# Side-chain replacements in a minibinder against a bacterial RNA helicase

The surface that the binder covers is largely helical, with aliphatic and aromatic side chains interspersed among arginines and glutamates. It belongs to an ATP-dependent RNA helicase from a Gammaproteobacteria bacterium, and the sequence used may represent a single domain. All structures and binding outcomes described here are computational predictions, and none comes from an experiment.

Target sequence: MNRRTATVAQTATTTPDLIRNRVALLIRHYLSTRSPAIAASVVRHIEQLCDHPEFDGDSEERCMYLRLRRHWRWLSIAPTELRSHV

Starting minibinder, 94 residues: NIELSEEEIEEVKEALKIALEMFKNGKSLDEVLEYLSEKYDIDDFFNYISFILLILESVEGKNYERAYEMLEDVPDPELREALKEVLEEYIREQ

Computed backbone of the complex, before any changes:
Amino acid sequence: MNRRTATVAQTATTTPDLIRNRVALLIRHYLSTRSPAIAASVVRHIEQLCDHPEFDGDSEERCMYLRLRRHWRWLSIAPTELRSHV
Amino acid sequence: NIELSEEEIEEVKEALKIALEMFKNGKSLDEVLEYLSEKYDIDDFFNYISFILLILESVEGKNYERAYEMLEDVPDPELREALKEVLEEYIREQ
């Protein structure tokens, strides 16, 4: 019954380029808000991009986004009050 | 797409230098980000502005260890070394 068929039509309108643009917009929104919730949304969109069935980037681009995801995840968890080693 | 032209590398390096100089002059991160958004077309080097933002946020919080970790993830080795030189000079002067 449910086998990645046309039921994923939403992803058919959501191309890798559209997701790249959404990541850019979210990062710009983070600049003005500094919101952990926006950082979490950046993480989710990076994952959506890198896991996209039609991802058209090379391995180097994918690696770059996954490295960025690590840092954005860190921003999404809590304020940077964790300065125990300073 | 990952590789930057020499001009793009110079632009990103200059952006970091200016941001750090503003910190030395007592500007806040918000003031730095406002200046950068007015002076540079962020869309032109979007992939690397994310690294600059992350570095600057770490530097504002004096978390230099994290700033260096973010530098290590910069894909372009020439840019990575250029930004490292700028950051090391700033930290040395602190």

The binder lays its third helix across this surface, with support from its second and fourth helices and several loops. Each step applies one or more replacements to the baseline, the best design up to that point, and is judged against it. Residues belong to the binder unless identified as the target's.

## Leu29Ile

Binding-wise, the Leu29Ile variant is predicted to be impaired, and the baseline stands. Leu29, in the second helix, rests against target Arg34, whereas the isoleucine variant cannot be placed reliably on the target. Isoleucine branches closer to the backbone and may fit this helical site less well, although no contact confirms that.

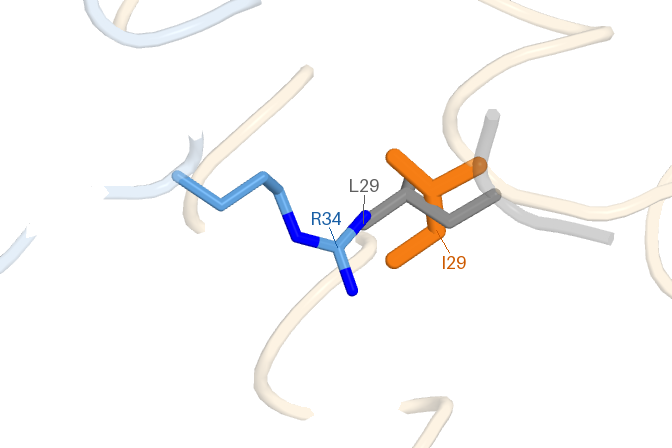
Leu29Ile beside target Arg34, with the variant laid onto the earlier pose, the old side chain gray, the new one orange and the target blue. The close-ups each come from a single predicted structure, whose polar contacts are dashed; a bond that most other predictions lack is treated as absent in the text.

## Gly61Ile

Gly61Ile brings a predicted gain in affinity and enters the baseline. Gly61, in the third helix, has no consistent contact, and isoleucine only grazes target Trp74. So light a touch hardly explains the gain; removing a flexible glycine may also steady the helix.

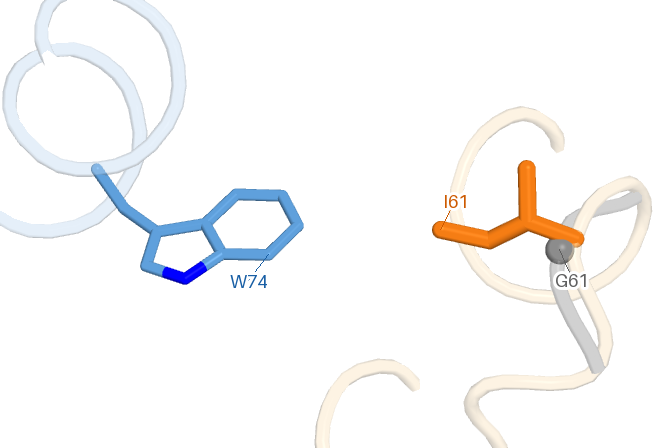
Gly61Ile and target Trp74.

## Ile2Gln + Glu57Asp + Ile61Thr + Asn63Pro

There is reason to expect that Ile2Gln + Glu57Asp + Ile61Thr + Asn63Pro makes binding much weaker, and the set is discarded. No dependable complex emerges. In the baseline, N-terminal Ile2 lies against target Glu60, Glu61 and Met64, while Ile61 and loop residue Asn63 skim target Trp74. Glu57, in the third helix, hydrogen-bonds to target Tyr30 and forms a salt bridge with target Arg34. The shorter aspartate might not reach these partners, but lost hydrophobic surface or a proline-constrained loop could also be responsible.

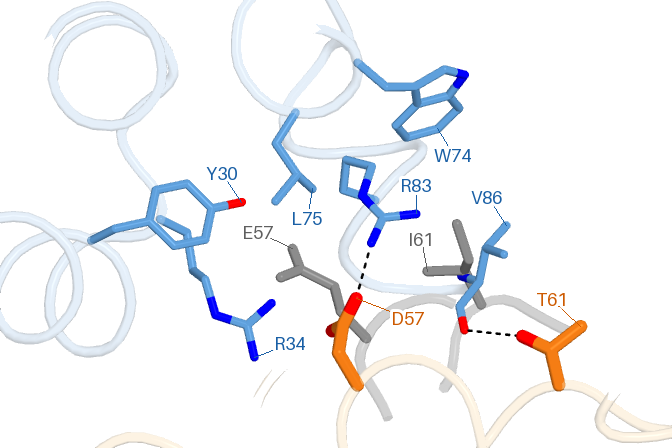
Glu57Asp and Ile61Thr with target Tyr30, Arg34, Trp74 and Arg83.

## Leu33Val + Phe51Tyr

If Leu33Val + Phe51Tyr is introduced, the predicted verdict is severe impairment, so neither is kept. Leu33 in the second helix meets target Leu31, and Phe51 in the third covers target Met64 and Leu68. The variant has no well-defined binding position. Valine shortens one nonpolar contact and tyrosine brings a hydroxyl to the other, and either could be costly.

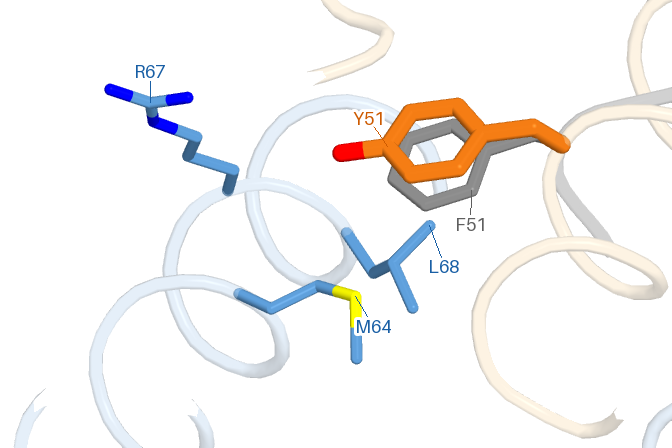
Phe51Tyr with target Met64, Arg67 and Leu68.

## Asp30Ala + Glu72Tyr + Asp73Lys + Pro75Gln

In terms of binding, Asp30Ala + Glu72Tyr + Asp73Lys + Pro75Gln is predicted to be heavily impaired and is set aside. Its placement on the target is uncertain. In the baseline, Asp30 pairs with target Arg34, Glu72 brushes target Arg67, and loop residue Pro75 contacts target Met64. Asp73, in the fourth helix, bridges to target Arg67 and Arg70 and hydrogen-bonds to target His71. Removing acids and placing a lysine beside arginines plausibly turns attraction into repulsion, though no replacement is tested separately.

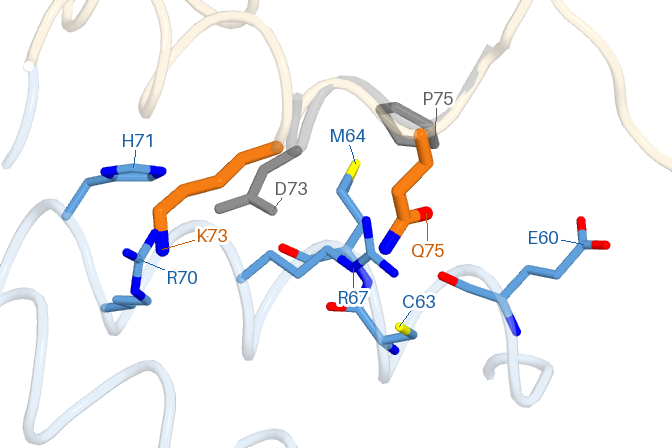
Asp73Lys and Pro75Gln near target Met64, Arg67, Arg70 and His71, with the variant laid onto the earlier pose.

## Asp43Gln + Glu69Gln

Asp43Gln + Glu69Gln gives a large predicted loss of affinity, leaving the baseline in place. Loop residue Asp43 forms a salt bridge with target Arg28, and Glu69 in the fourth helix lightly touches target Arg70 and His71. Glutamine can hydrogen-bond but carries no charge, which may be why this variant finds no convincing position against the basic surface.

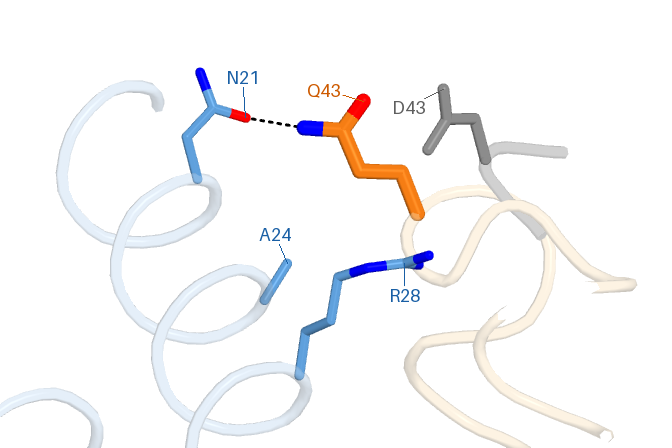
Asp43Gln with target Asn21, Ala24 and Arg28.

## Asn1Ser + Asn47Phe + Arg66Tyr + Met70Val

There are grounds to expect that Asn1Ser + Asn47Phe + Arg66Tyr + Met70Val makes binding much stronger, and all four join the baseline. Asn47, in the third helix, has no persistent partner in the preceding baseline, whereas phenylalanine lies across target Met64, Tyr65 and Leu68. In the fourth helix, Arg66 touches target Trp74 but sits near the like charge of target Arg70. Tyrosine removes that charge, keeps the tryptophan contact, and both packs against and hydrogen-bonds to target His71.

Val70 contacts target His71 as methionine did, and Ser1 remains marginal. Better hydrophobic coverage and relief of repulsion are likely explanations, but the credit belongs to the set.

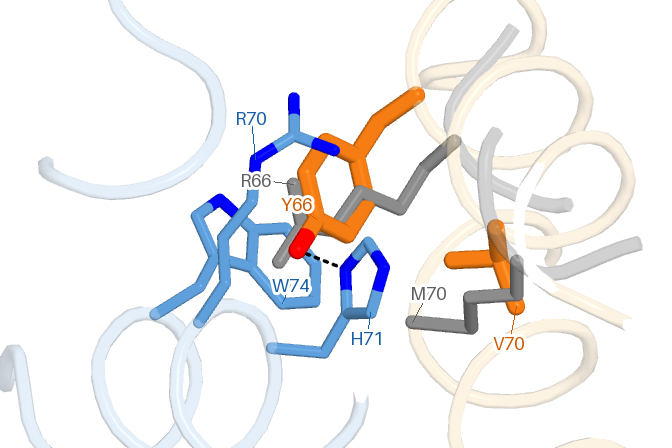
Arg66Tyr and Met70Val with target Arg70, His71 and Trp74.

## Ile42Val + Leu54Ser + Glu57Ala + Tyr66Lys

With Ile42Val + Leu54Ser + Glu57Ala + Tyr66Lys introduced, the computed verdict is major impairment, and the variant is dropped. Loop position 42 exchanges contacts with target Arg28 and Leu31 for one with target Ala24. Ser54, in the third helix, keeps target His71 but loses target Leu75. Ala57 gives up the hydrogen bond to target Tyr30 and salt bridges to target Arg34 and Arg83. Lys66 retains target Trp74, loses target His71 and restores a positive charge. Any of these losses could contribute.

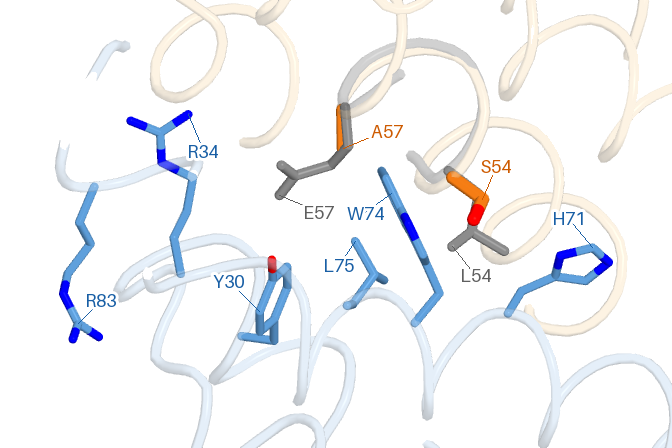
Glu57Ala and Leu54Ser with target Tyr30, Arg34, His71, Leu75 and Arg83.

## Phe47Glu + Val70Trp

As to binding, Phe47Glu + Val70Trp is predicted to be greatly impaired and is not retained. The variant lacks a reliable bound arrangement. Glutamate puts a charge where phenylalanine covers target Met64, Tyr65 and Leu68, and tryptophan may be too bulky for valine's place against target His71. The two effects cannot be separated.

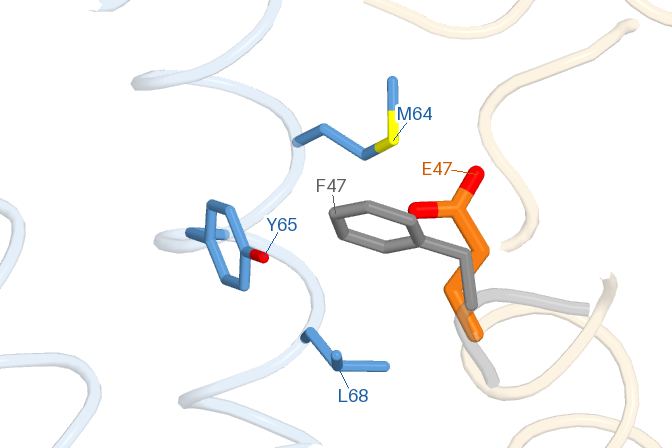
Phe47Glu with target Met64, Tyr65 and Leu68.

## Glu57Ala

Glu57Ala alone produces a large predicted loss of affinity, so glutamate stays. Its carboxylate links target Tyr30, Arg34 and Arg83, while the side chain also lies against target Trp74 and Leu75. Alanine keeps only a faint touch on the last two. This isolated replacement shows that position 57 matters in its own right, probably through both charge and reach, and it could account for much of the earlier loss in the set containing it.

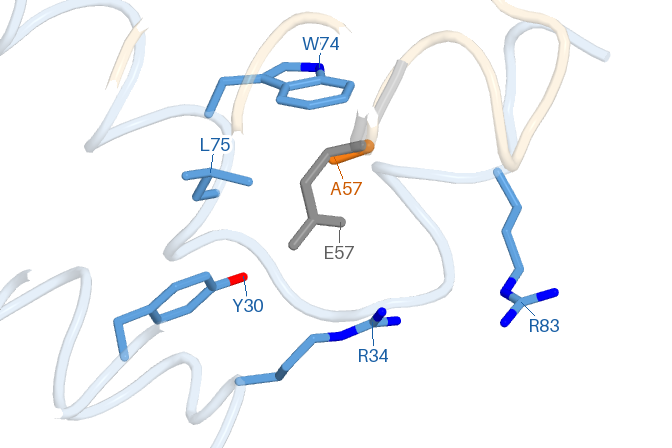
Glu57Ala with target Tyr30, Arg34, Trp74, Leu75 and Arg83.

## Leu33Ile + Glu57Phe

There is reason to expect that Leu33Ile + Glu57Phe weakens binding greatly, and the baseline is unchanged. Ile33 keeps target Leu31 but loses target Arg34. Phe57 rests against target Arg34, Leu75 and Thr80, yet cannot form glutamate's salt bridges or hydrogen bond. Nearby, Ser50 and Leu53 lose their packing against target Trp72. Bulk appears to be a poor substitute for the carboxylate, although Leu33Ile may share the blame.

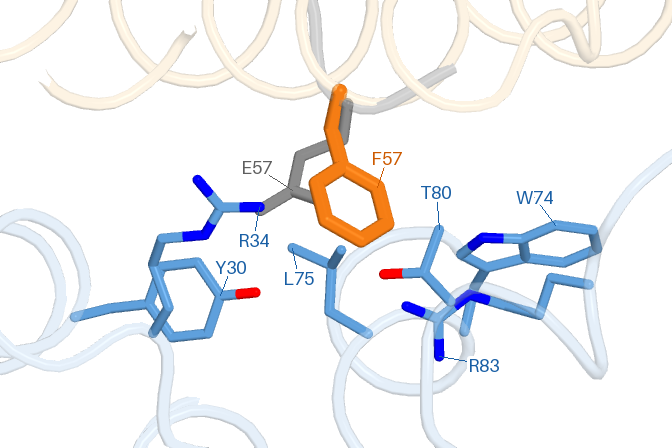
Glu57Phe with target Tyr30, Arg34, Leu75, Thr80 and Arg83.

## Ser1His + Leu33Ala + Ile42Trp + Ile61Thr

If Ser1His + Leu33Ala + Ile42Trp + Ile61Thr is introduced, the prediction is severe impairment, so the set is rejected. His1 has no stable partner. Ala33 and Trp42 both leave target Leu31, touching target Arg28 and Ala24 respectively. Ile61, which in this baseline fits against target Trp74, Thr80, Arg83 and Ser84, becomes a threonine that only skims target Arg34 and Ser84. The salt bridges of Asp30 and Asp43 also disappear, suggesting that this side of the binder shifts.

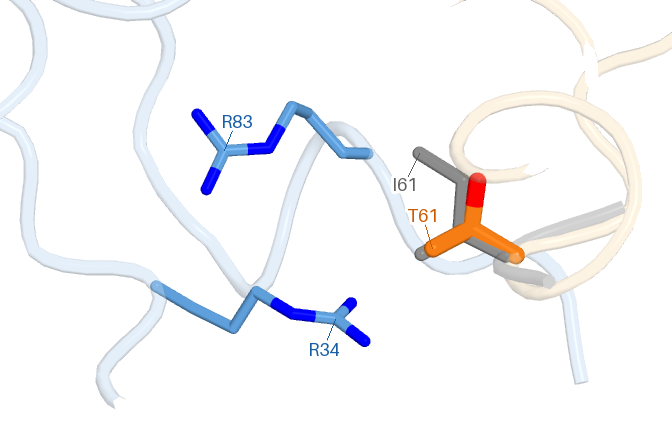
Ile61Thr near target Arg34 and Arg83, with the old binder laid onto the new pose.

## Ser1Asn + Leu20Phe + Phe47Tyr + Val70Ala

Binding-wise, Ser1Asn + Leu20Phe + Phe47Tyr + Val70Ala is predicted to be about unchanged, and the baseline is kept. Neither Asn1 nor position 20, in the first helix, engages the target consistently. Tyr47 still covers target Met64 and Leu68, and trades packing on target Tyr65 for a hydrogen bond to the backbone of target Met64. Ala70 only brushes target His71. In this combination, another aromatic ring at 47 and a smaller residue at 70 seem tolerated.

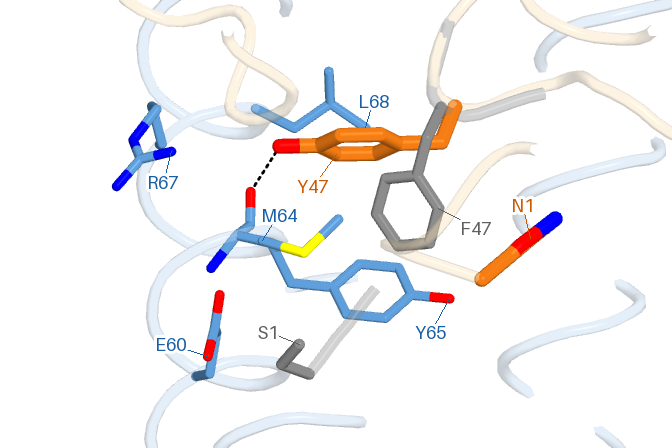
Phe47Tyr and Ser1Asn with target Glu60, Met64, Tyr65 and Leu68.

## Ile2Glu + Phe46Leu + Phe47Tyr + Ile61Gly

Ile2Glu + Phe46Leu + Phe47Tyr + Ile61Gly leads to a steep predicted fall in affinity and is not carried forward. Position 2 has no regular contact before or after. In the third helix, Leu46 keeps target Ala24 and Ile27 but loses phenylalanine's contacts with target Val23 and Tyr65, and Gly61 abandons all of isoleucine's. Tyr47 preserves the ring's packing and hydrogen-bonds to target Tyr65. Since tyrosine is tolerated in the previous step, the smaller residues at 46 and 61 are likelier causes.

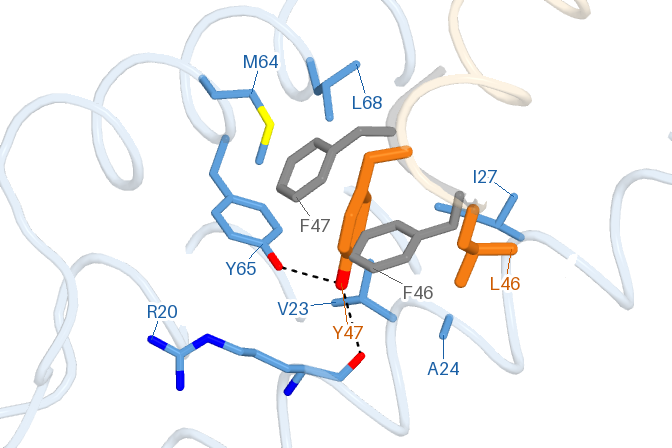
Phe47Tyr and Phe46Leu with target Val23, Ala24, Ile27, Met64, Tyr65 and Leu68.

## Ser37Gln + Leu54Ala

There are grounds to expect that Ser37Gln + Leu54Ala makes binding stronger, and the pair enters the baseline. Ser37, in the second helix, scarcely reaches target Leu31, whereas the longer glutamine lies against it. Ala54 keeps target His71 and relinquishes target Leu75. Elsewhere, Asp41 gains a salt bridge with target Arg28 and Ser50 meets target Leu68, while Tyr66 loses its packing on target His71. A smaller residue at 54 may let the helix settle differently, but neither replacement is isolated.

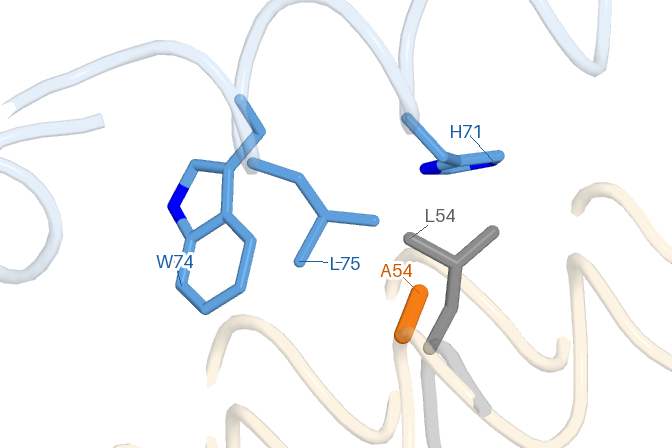
Leu54Ala with target His71, Trp74 and Leu75.

## Glu3Lys + Phe47Leu + Phe51Leu + Leu53Met

Should Glu3Lys + Phe47Leu + Phe51Leu + Leu53Met be introduced, the predicted verdict is major impairment, so the baseline holds. Lys3 removes a like-charge approach to target Glu60 but finds no partner. Leu47 reaches the same target residues as phenylalanine, while Leu51 loses target His71. Met53, in the third helix, keeps target Tyr30 and Leu31 but loses target Trp72 and Leu75. Thinner packing along this helix probably outweighs any electrostatic relief.

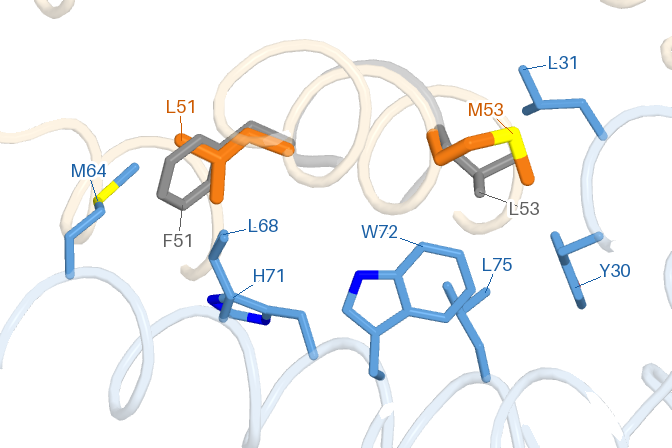
Leu53Met and Phe51Leu with target Tyr30, Leu31, Met64, Leu68, His71, Trp72 and Leu75.

## The resulting design

The best design combines Gly61Ile, Asn1Ser + Asn47Phe + Arg66Tyr + Met70Val, and Ser37Gln + Leu54Ala. It is predicted to bind far better than the starting design, with a confidently modelled interface.

Final sequence: SIELSEEEIEEVKEALKIALEMFKNGKSLDEVLEYLQEKYDIDDFFFYISFILAILESVEIKNYEYAYEVLEDVPDPELREALKEVLEEYIREQ

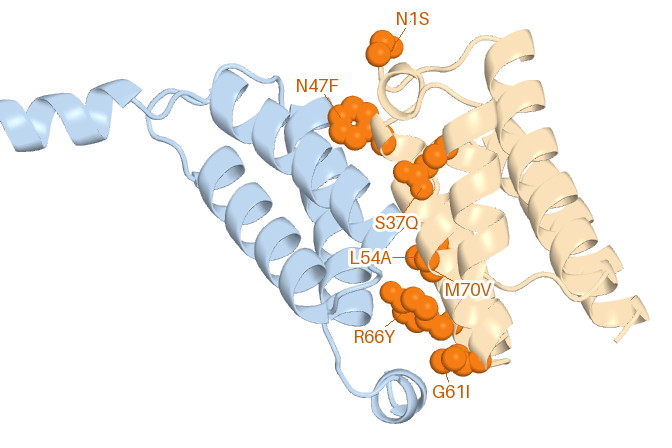
The whole final complex, with the target pale blue, the binder pale orange and side chains that differ from the start as orange spheres.

## What the target asks of a binder

The predictions favor a third helix with substantial hydrophobic side chains: Phe46 against target Val23, Ala24 and Ile27, an aromatic residue at 47 and Phe51 over target Met64 and Leu68, Leu53 against target Leu31 and Trp72, and Ile61 beside target Trp74. Position 54 can be as small as alanine, at least alongside Gln37, and Tyr66 suits target His71 and Trp74.

They also favor acids facing the target's arginines. The clearest case is Glu57, which joins target Tyr30, Arg34 and Arg83. Asp30, Asp43 and Asp73 face target Arg34, Arg28 and Arg70 respectively, although their value is inferred only from combined replacements.

The single replacements argue against alanine at 57, glycine at 61 and isoleucine in place of Leu29. The combined ones caution against neutralizing interface acids, placing positive charge at 66 or 73, putting a charge at 47 or a bulky ring at 70, and trimming the side chains at 33, 46 and 51.